# Sixteen rounds of nanobody design against a peptidase M23 domain

The target is a peptidase M23 domain-containing protein from Spirochaetota.

Target sequence, possibly one domain of the full protein: MGGEPASTPAALLWPHPGKREALSGRITGALIYGQAGDRVLSVSTGLVVWVGPYRGFSRVVLIESENGYTYVYGGNEETLVAVGDRVRKGTQIGLLGRNAHQGIPQLYFLVYRDGVPVDPSQAPRS

Starting nanobody, numbered sequentially along the chain: DVQLVESGGGLVQPGGSLRLSCAASESLPSEYALAWYRQGPGEQRELVAVIIGEDMKLYADSVKGRFTISRDNAKNMVYLLMSNLRPEDTAVYYCNRIGGKPWGQGTQVTVSS

The two are predicted to dock like this:
Amino acid sequence: MGGEPASTPAALLWPHPGKREALSGRITGALIYGQAGDRVLSVSTGLVVWVGPYRGFSRVVLIESENGYTYVYGGNEETLVAVGDRVRKGTQIGLLGRNAHQGIPQLYFLVYRDGVPVDPSQAPRS
Amino acid sequence: DVQLVESGGGLVQPGGSLRLSCAASESLPSEYALAWYRQGPGEQRELVAVIIGEDMKLYADSVKGRFTISRDNAKNMVYLLMSNLRPEDTAVYYCNRIGGKPWGQGTQVTVSS
């Protein structure tokens, strides 16, 4: 391995800039911490194919990109897009809510390619 | 290649119940996101319910509180339990992986008095 300088911060756009950790168990994805009312951003250009509630407390947005990826953004208190909307990378799609389970505002971010889970850090930001 | 075959549709009165089944030809990894879609007459196919792993179940607003998605990995099955059915639920129902292709033939649900 060559002698690299100290690692630079990830240049990837995330739906929220807060602290991240991997989801555990059988679900590949990221859990991102923020504050209630924070902006949730699409990391990709794509079509909104779903907007709907997740049982009891929050809403989910699904966005399909033309390159075969589906991006899942859960934990929205409010959604700012509707099914059929086209969005660009960086478009605000929602406002972060609270996860009643822990009482901390948490954003679920999952990515699929052709139905197969992808590590969100390896997914395209186009 | 995994194929998904829908069944369990039929004619039902408003307020009735049905359970749709989706049989996979091979074992489905538990981490796959699986979904039910529907396409009503003259309409585009719409996402109805999603199950992601074991913990996350998502529903379209139009079916929230009436439909339940579940999976049985031992039997390679996905289910949609539909209750309090309305005429607006009349559609061909399809099962697939999120973003998956191709589509199966679907199963017709008709809600009519």

Everything below, from the shapes of the complexes to the verdicts on binding, is computed from modelled interfaces and has not been measured in a laboratory.

## 1. M56I

Problem: M56 sits in CDR2 of the nanobody, where its flexible, hydrophobic side chain rests against the target's Y54. The mutation M56->I keeps the hydrophobic character but makes the side chain shorter and branched. Does that change binding?

Solution: Predicted affinity stays about the same, so the starting design remains the best design so far. I56 still rests against Y54. One hydrophobic side chain has replaced another on the same aromatic neighbor, which probably explains the small effect.

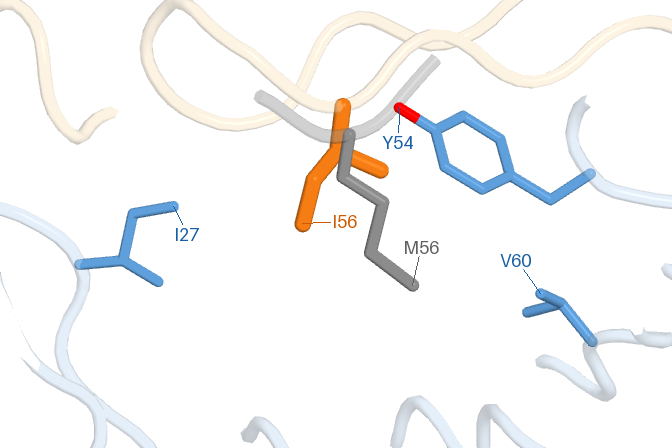
The M56->I mutation, with the old side chain in gray, the new one in orange and target residues I27, Y54 and V60 in blue. These views use one predicted model apiece and draw its polar contacts as dashes; the text goes by what most predictions agree on, which may be fewer bonds.

## 2. L58Y

Problem: L58, also in CDR2, touches three target strand residues: W50, Y54 and V60. L58->Y brings in a larger aromatic ring with a polar hydroxyl. How does a tyrosine fare in this hydrophobic spot?

Solution: In silico, the variant performs level with its parent and isn't carried forward. Y58 keeps Y54 and V60 but loses W50. Nearby, M56 lets go of Y54 while I98 gains contact with L62. These losses and gains may roughly offset each other.

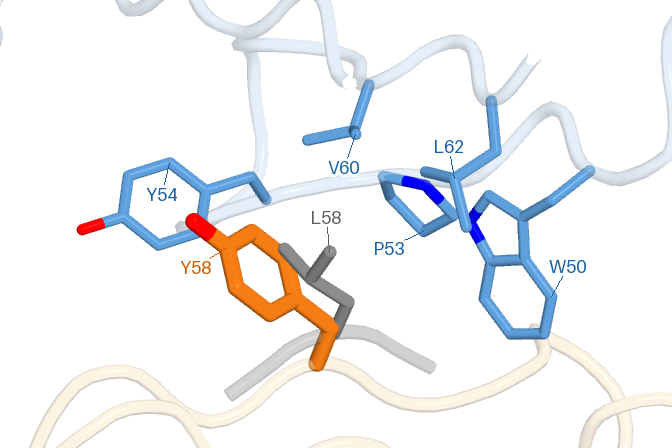
The L58->Y mutation beside target residues W50, P53, Y54, V60 and L62.

## 3. S30K and E31Y

Problem: Two CDR1 mutations arrive together. S30 lies at the edge of the interface, only grazing the target's R26, while E31 rests against P117 in a target loop. S30->K adds a positive charge, and E31->Y trades a negative charge for an aromatic ring. What does the pair do?

Solution: The predicted effect is neutral, and the best design so far stands. K30 has no lasting contact with the target, and Y31 still sits against P117. Elsewhere, R97 picks up a hydrogen bond to the backbone of D114, and L58 moves from V60 to L62. K30 and R26 are both positive, so little attraction is expected between them, but the pair can't show what either mutation does alone.

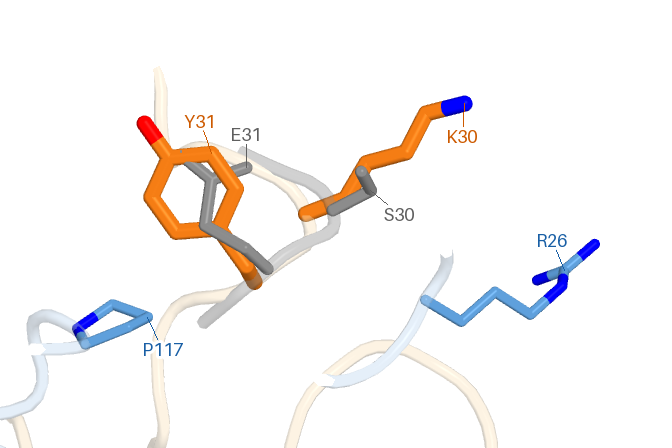
The S30->K and E31->Y mutations, with target residues R26 and P117.

## 4. D55E

Problem: D55 in CDR2 makes a hydrogen bond to the target's Y54 through its own backbone, not its side chain. D55->E keeps the negative charge and lengthens the side chain. Does the extra length matter?

Solution: Binding is predicted to be essentially unchanged, so the mutation is left behind. E55 makes the same backbone hydrogen bond to Y54. With the charge and this contact both preserved, a flat result is plausible.

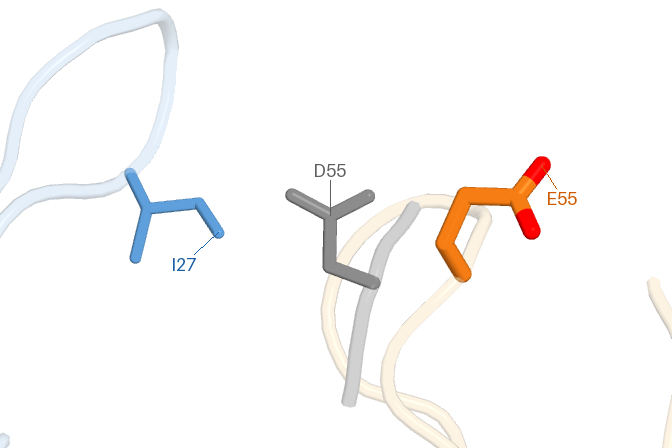
The D55->E mutation near target residue I27.

## 5. L58I

Problem: Position 58 comes up again, with L58 still touching W50, Y54 and V60 on the target. L58->I is a subtle swap: the same atoms, branched differently. Is the shape of the side chain important here?

Solution: The variant neither outperforms nor underperforms the best design so far, which is kept. I58 holds all three contacts, and E54 now also rests against the target's R26. Similar size and hydrophobicity probably account for the similar prediction.

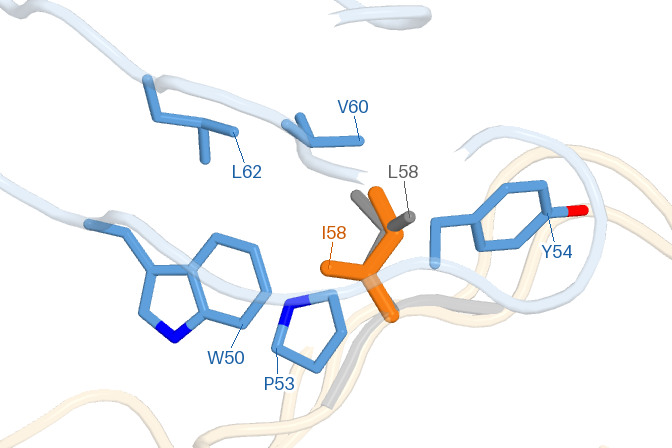
The L58->I mutation among target residues W50, P53, Y54, V60 and L62.

## 6. I98R

Problem: I98 is in CDR3. Its side chain lies against the target's T70, and its backbone pairs with the backbone of G115 through a hydrogen bond. I98->R replaces a compact hydrophobic residue with a long, positively charged one. Can this part of the interface take it?

Solution: The mutation is predicted to impair binding, and it is dropped. The model doesn't settle on a reliable placement for R98, so its contacts can't be read. A likely reason is that a long, charged side chain suits this spot less well than a compact hydrophobic one.

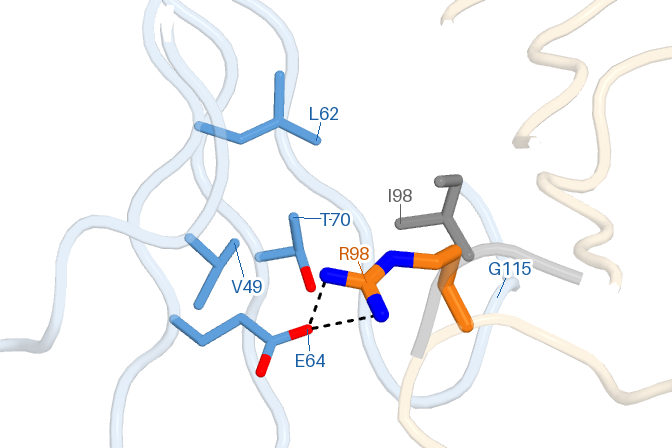
The I98->R mutation near target residues V49, L62, E64, T70 and G115.

## 7. Y59L

Problem: Y59 sits at the end of CDR2, making only slight contact with the target's W50 and P53. Y59->L removes both the aromatic ring and its hydroxyl, leaving a smaller hydrophobic side chain. What follows from trimming a residue at the margin?

Solution: This one is predicted to improve binding, and it becomes the best design so far. L59 itself makes only slight contact with W50. The clearer changes are in its surroundings: L47 shifts from W50 to V49, L58 from V60 to L62, and R97 comes to rest against D114. The smaller side chain may let the neighbors settle differently, though the contacts don't prove it.

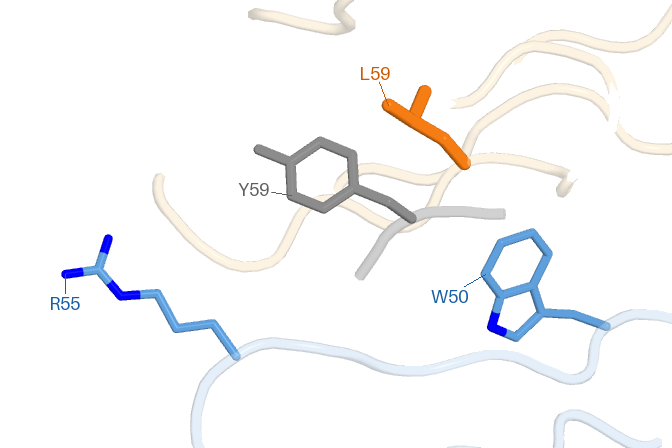
The Y59->L mutation with target residues W50 and R55.

## 8. I98L

Problem: Back in CDR3, I98 still lies against T70 and shares a backbone hydrogen bond with G115. I98->L keeps the size and hydrophobicity but moves the branch point further out along the side chain. Is that enough to register?

Solution: Predicted affinity increases by a large margin, and the mutation is carried forward. Yet L98 has the same listed contacts as I98: T70 and the backbone of G115. A better fit of leucine's shape is possible, but the contacts alone don't explain so large a gain.

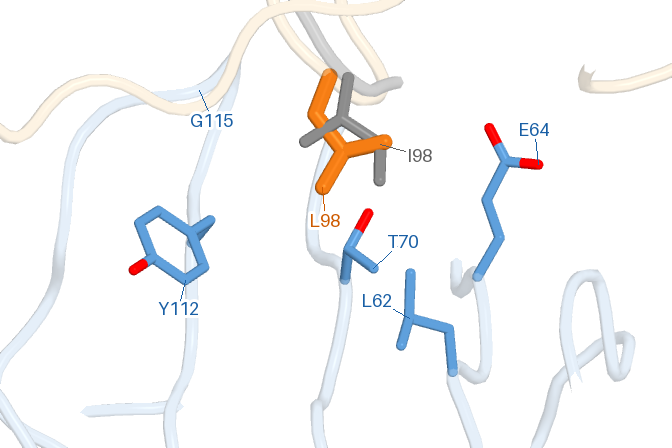
The I98->L mutation near target residues L62, E64, T70, Y112 and G115.

## 9. L58F

Problem: In the best design so far, L58 touches W50, Y54 and L62 on the target. L58->F puts a bulkier aromatic ring there, without the hydroxyl that tyrosine brought in round 2. How does the ring compare with leucine?

Solution: It underperforms in silico, and L58 stays. F58 keeps W50 and Y54 but trades L62 for V60. The extra bulk may fit less well in this version of the interface. Tyrosine was neutral in the starting design, however, so an aromatic ring isn't necessarily a problem in every background.

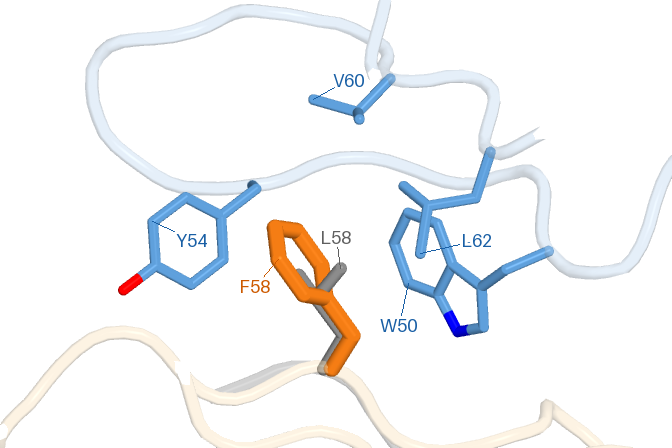
The L58->F mutation with target residues W50, Y54, V60 and L62.

## 10. M56F

Problem: M56 still rests against the target's Y54. M56->F would set one aromatic ring beside another. Does that favor binding?

Solution: The predicted effect is negative, so M56 is retained. F56 does touch Y54, just as methionine did, so the contacts don't show where the loss comes from. The larger, stiffer ring may simply be harder to accommodate.

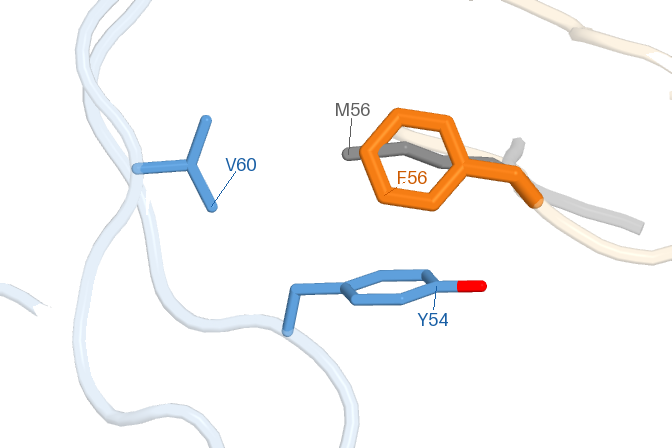
The M56->F mutation beside target residues Y54 and V60.

## 11. P29H and Y32W

Problem: Two CDR1 mutations are made at once. P29 has no lasting contact with the target, while Y32 lies against V116 in a target loop. P29->H introduces a polar ring, and Y32->W enlarges an aromatic one. Does the combination shift the prediction?

Solution: No clear shift appears, and the best design so far is unchanged. H29 remains without steady contact, and W32 still covers V116. Keeping an aromatic, uncharged residue against V116 fits this neutral result, though the two effects can't be separated.

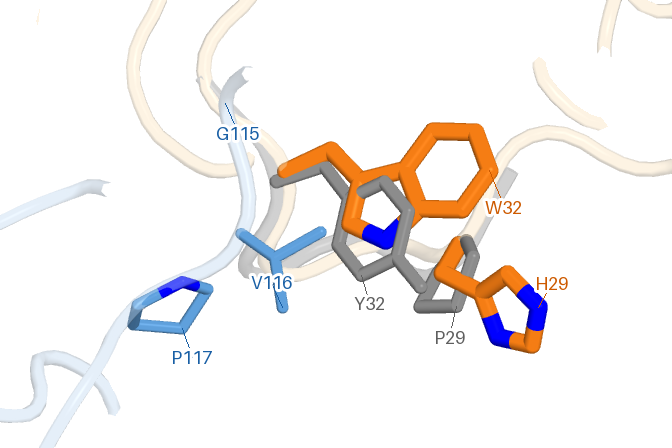
The P29->H and Y32->W mutations, with target residues G115, V116 and P117.

## 12. M56R and G100S

Problem: This round pairs a CDR2 mutation with one in CDR3. M56 rests against Y54, and G100, which has no side chain, only skims the target's D114. M56->R adds length and positive charge, while G100->S adds a small hydroxyl. What happens when both change?

Solution: Together they are predicted to improve binding, and both are carried forward. R56 makes only light contact with I27 and Y54, and the backbone hydrogen bond from D55 to Y54 is lost. S100, by contrast, now hydrogen-bonds to D114 and sits against it. That polar contact is a plausible source of the gain, but no variant here tests either mutation alone.

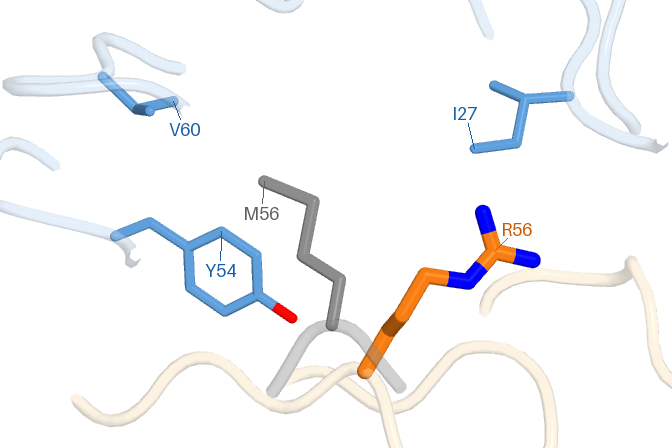
The M56->R mutation near target residues I27, Y54 and V60.

## 13. Y32N

Problem: Y32 covers V116 from CDR1. Y32->N replaces its large aromatic ring with a small, polar, uncharged side chain. How much does the ring matter?

Solution: The prediction barely moves, so Y32 is kept. N32 touches both G115 and V116. Further away, R45 gains a salt bridge with the target's E64, while R97 loses its hydrogen bond to the backbone of D114. This exchange may help balance the result.

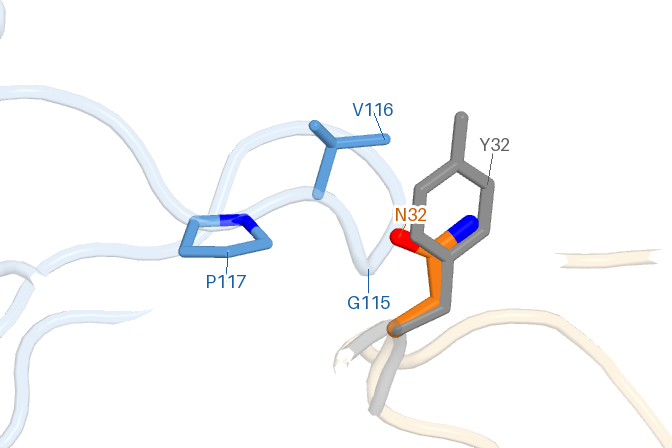
The Y32->N mutation with target residues G115, V116 and P117.

## 14. Y32R

Problem: The same tyrosine, still against V116, now gives way to a long, positively charged side chain: Y32->R. Can the position take a charge?

Solution: Binding is predicted to be far weaker, and the mutation is rejected. R32 does touch G115 and V116, and it hydrogen-bonds to the backbone of D114. But R97 loses its own bond there, I52 leaves Y112, L58 leaves L62, and Q44 forms new contacts with the target's L47, G84 and R86. A positive charge beside hydrophobic V116 is a likely cause.

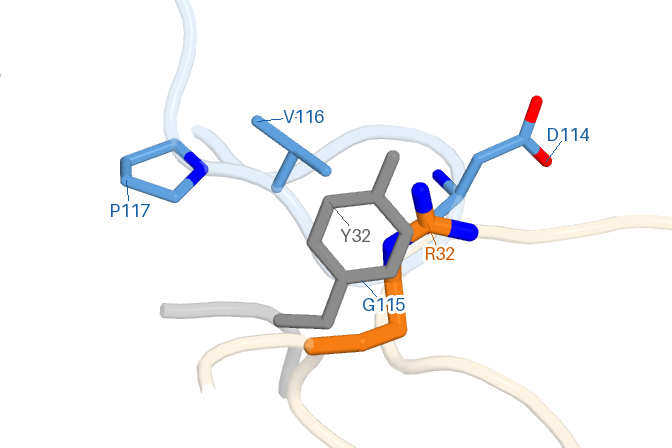
The Y32->R mutation near target residues D114, G115, V116 and P117.

## 15. G99V

Problem: G99 in CDR3 passes close to the target's E64, G68, T70 and D114, with only light contact. G99->V adds a branched hydrophobic side chain where there was none. Is there room for it?

Solution: The variant falls far behind in silico, and G99 stays. V99 has no dependable placement in the model, so its contacts can't be described. Added bulk in a closely surrounded spot is the simplest likely reason.

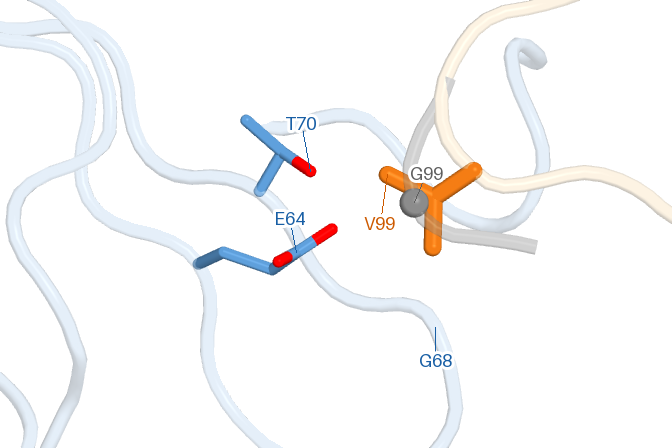
The G99->V mutation with target residues E64, G68 and T70.

## 16. Y32K and S100K

Problem: Y32 rests against V116, and S100 both touches and hydrogen-bonds to D114. Y32->K and S100->K put a positive charge at each position, one of them beside the negatively charged D114. How does the double mutant compare?

Solution: Predicted affinity decreases sharply, and neither mutation is kept. Neither lysine is placed reliably in the model. The result agrees with round 14, where a positive charge at position 32 was also unfavorable, but how much S100->K contributes is unknown.

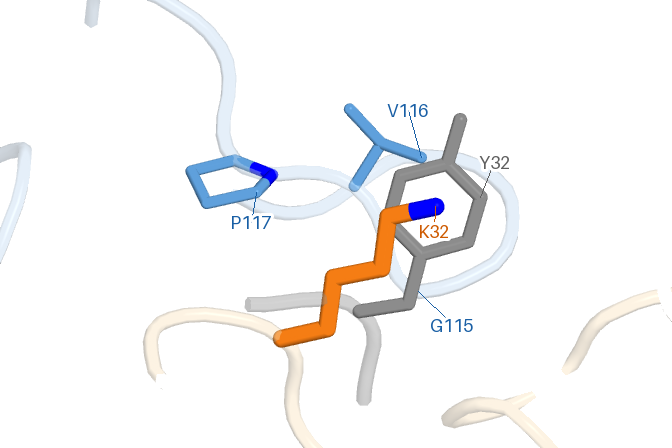
The Y32->K mutation near target residues G115, V116 and P117.

## The final design

The best design overall is the one from round 12, carrying Y59->L, I98->L, M56->R and G100->S. It is predicted to bind far better than the start.

Final nanobody sequence: DVQLVESGGGLVQPGGSLRLSCAASESLPSEYALAWYRQGPGEQRELVAVIIGEDRKLLADSVKGRFTISRDNAKNMVYLLMSNLRPEDTAVYYCNRLGSKPWGQGTQVTVSS

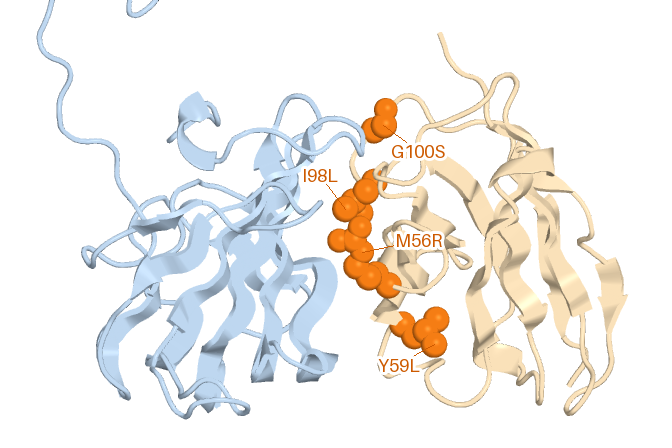
The whole final complex, with the target in pale blue, the nanobody in pale orange and the side chains that differ from the start as orange spheres.

## What this target wants from a binder

The predictions favor a mostly hydrophobic interface with a few well-placed polar contacts. In CDR3, position 98 calls for a compact hydrophobic side chain against T70: leucine is strongly preferred to isoleucine, and arginine does worse. Next to it, G99 is best left small, since valine is costly. Serine at 100 can hydrogen-bond to D114, although its benefit was only seen together with M56->R.

In CDR2, position 58 suits leucine, which reaches W50, Y54 and L62. Isoleucine and tyrosine were neutral in the starting design, while phenylalanine was worse in a later one. Leucine at 59 is favored over tyrosine. Position 56 accepts methionine or isoleucine, disfavors phenylalanine and takes arginine at least alongside G100->S.

In CDR1, position 32 faces V116 and tolerates tyrosine or asparagine, and tryptophan when paired with P29->H. Positive charge is what to avoid there: arginine alone is strongly unfavorable, and lysine fared just as badly in a double mutant.

A new contact is no guarantee of a better prediction, and the largest gain came with no new listed contact at all.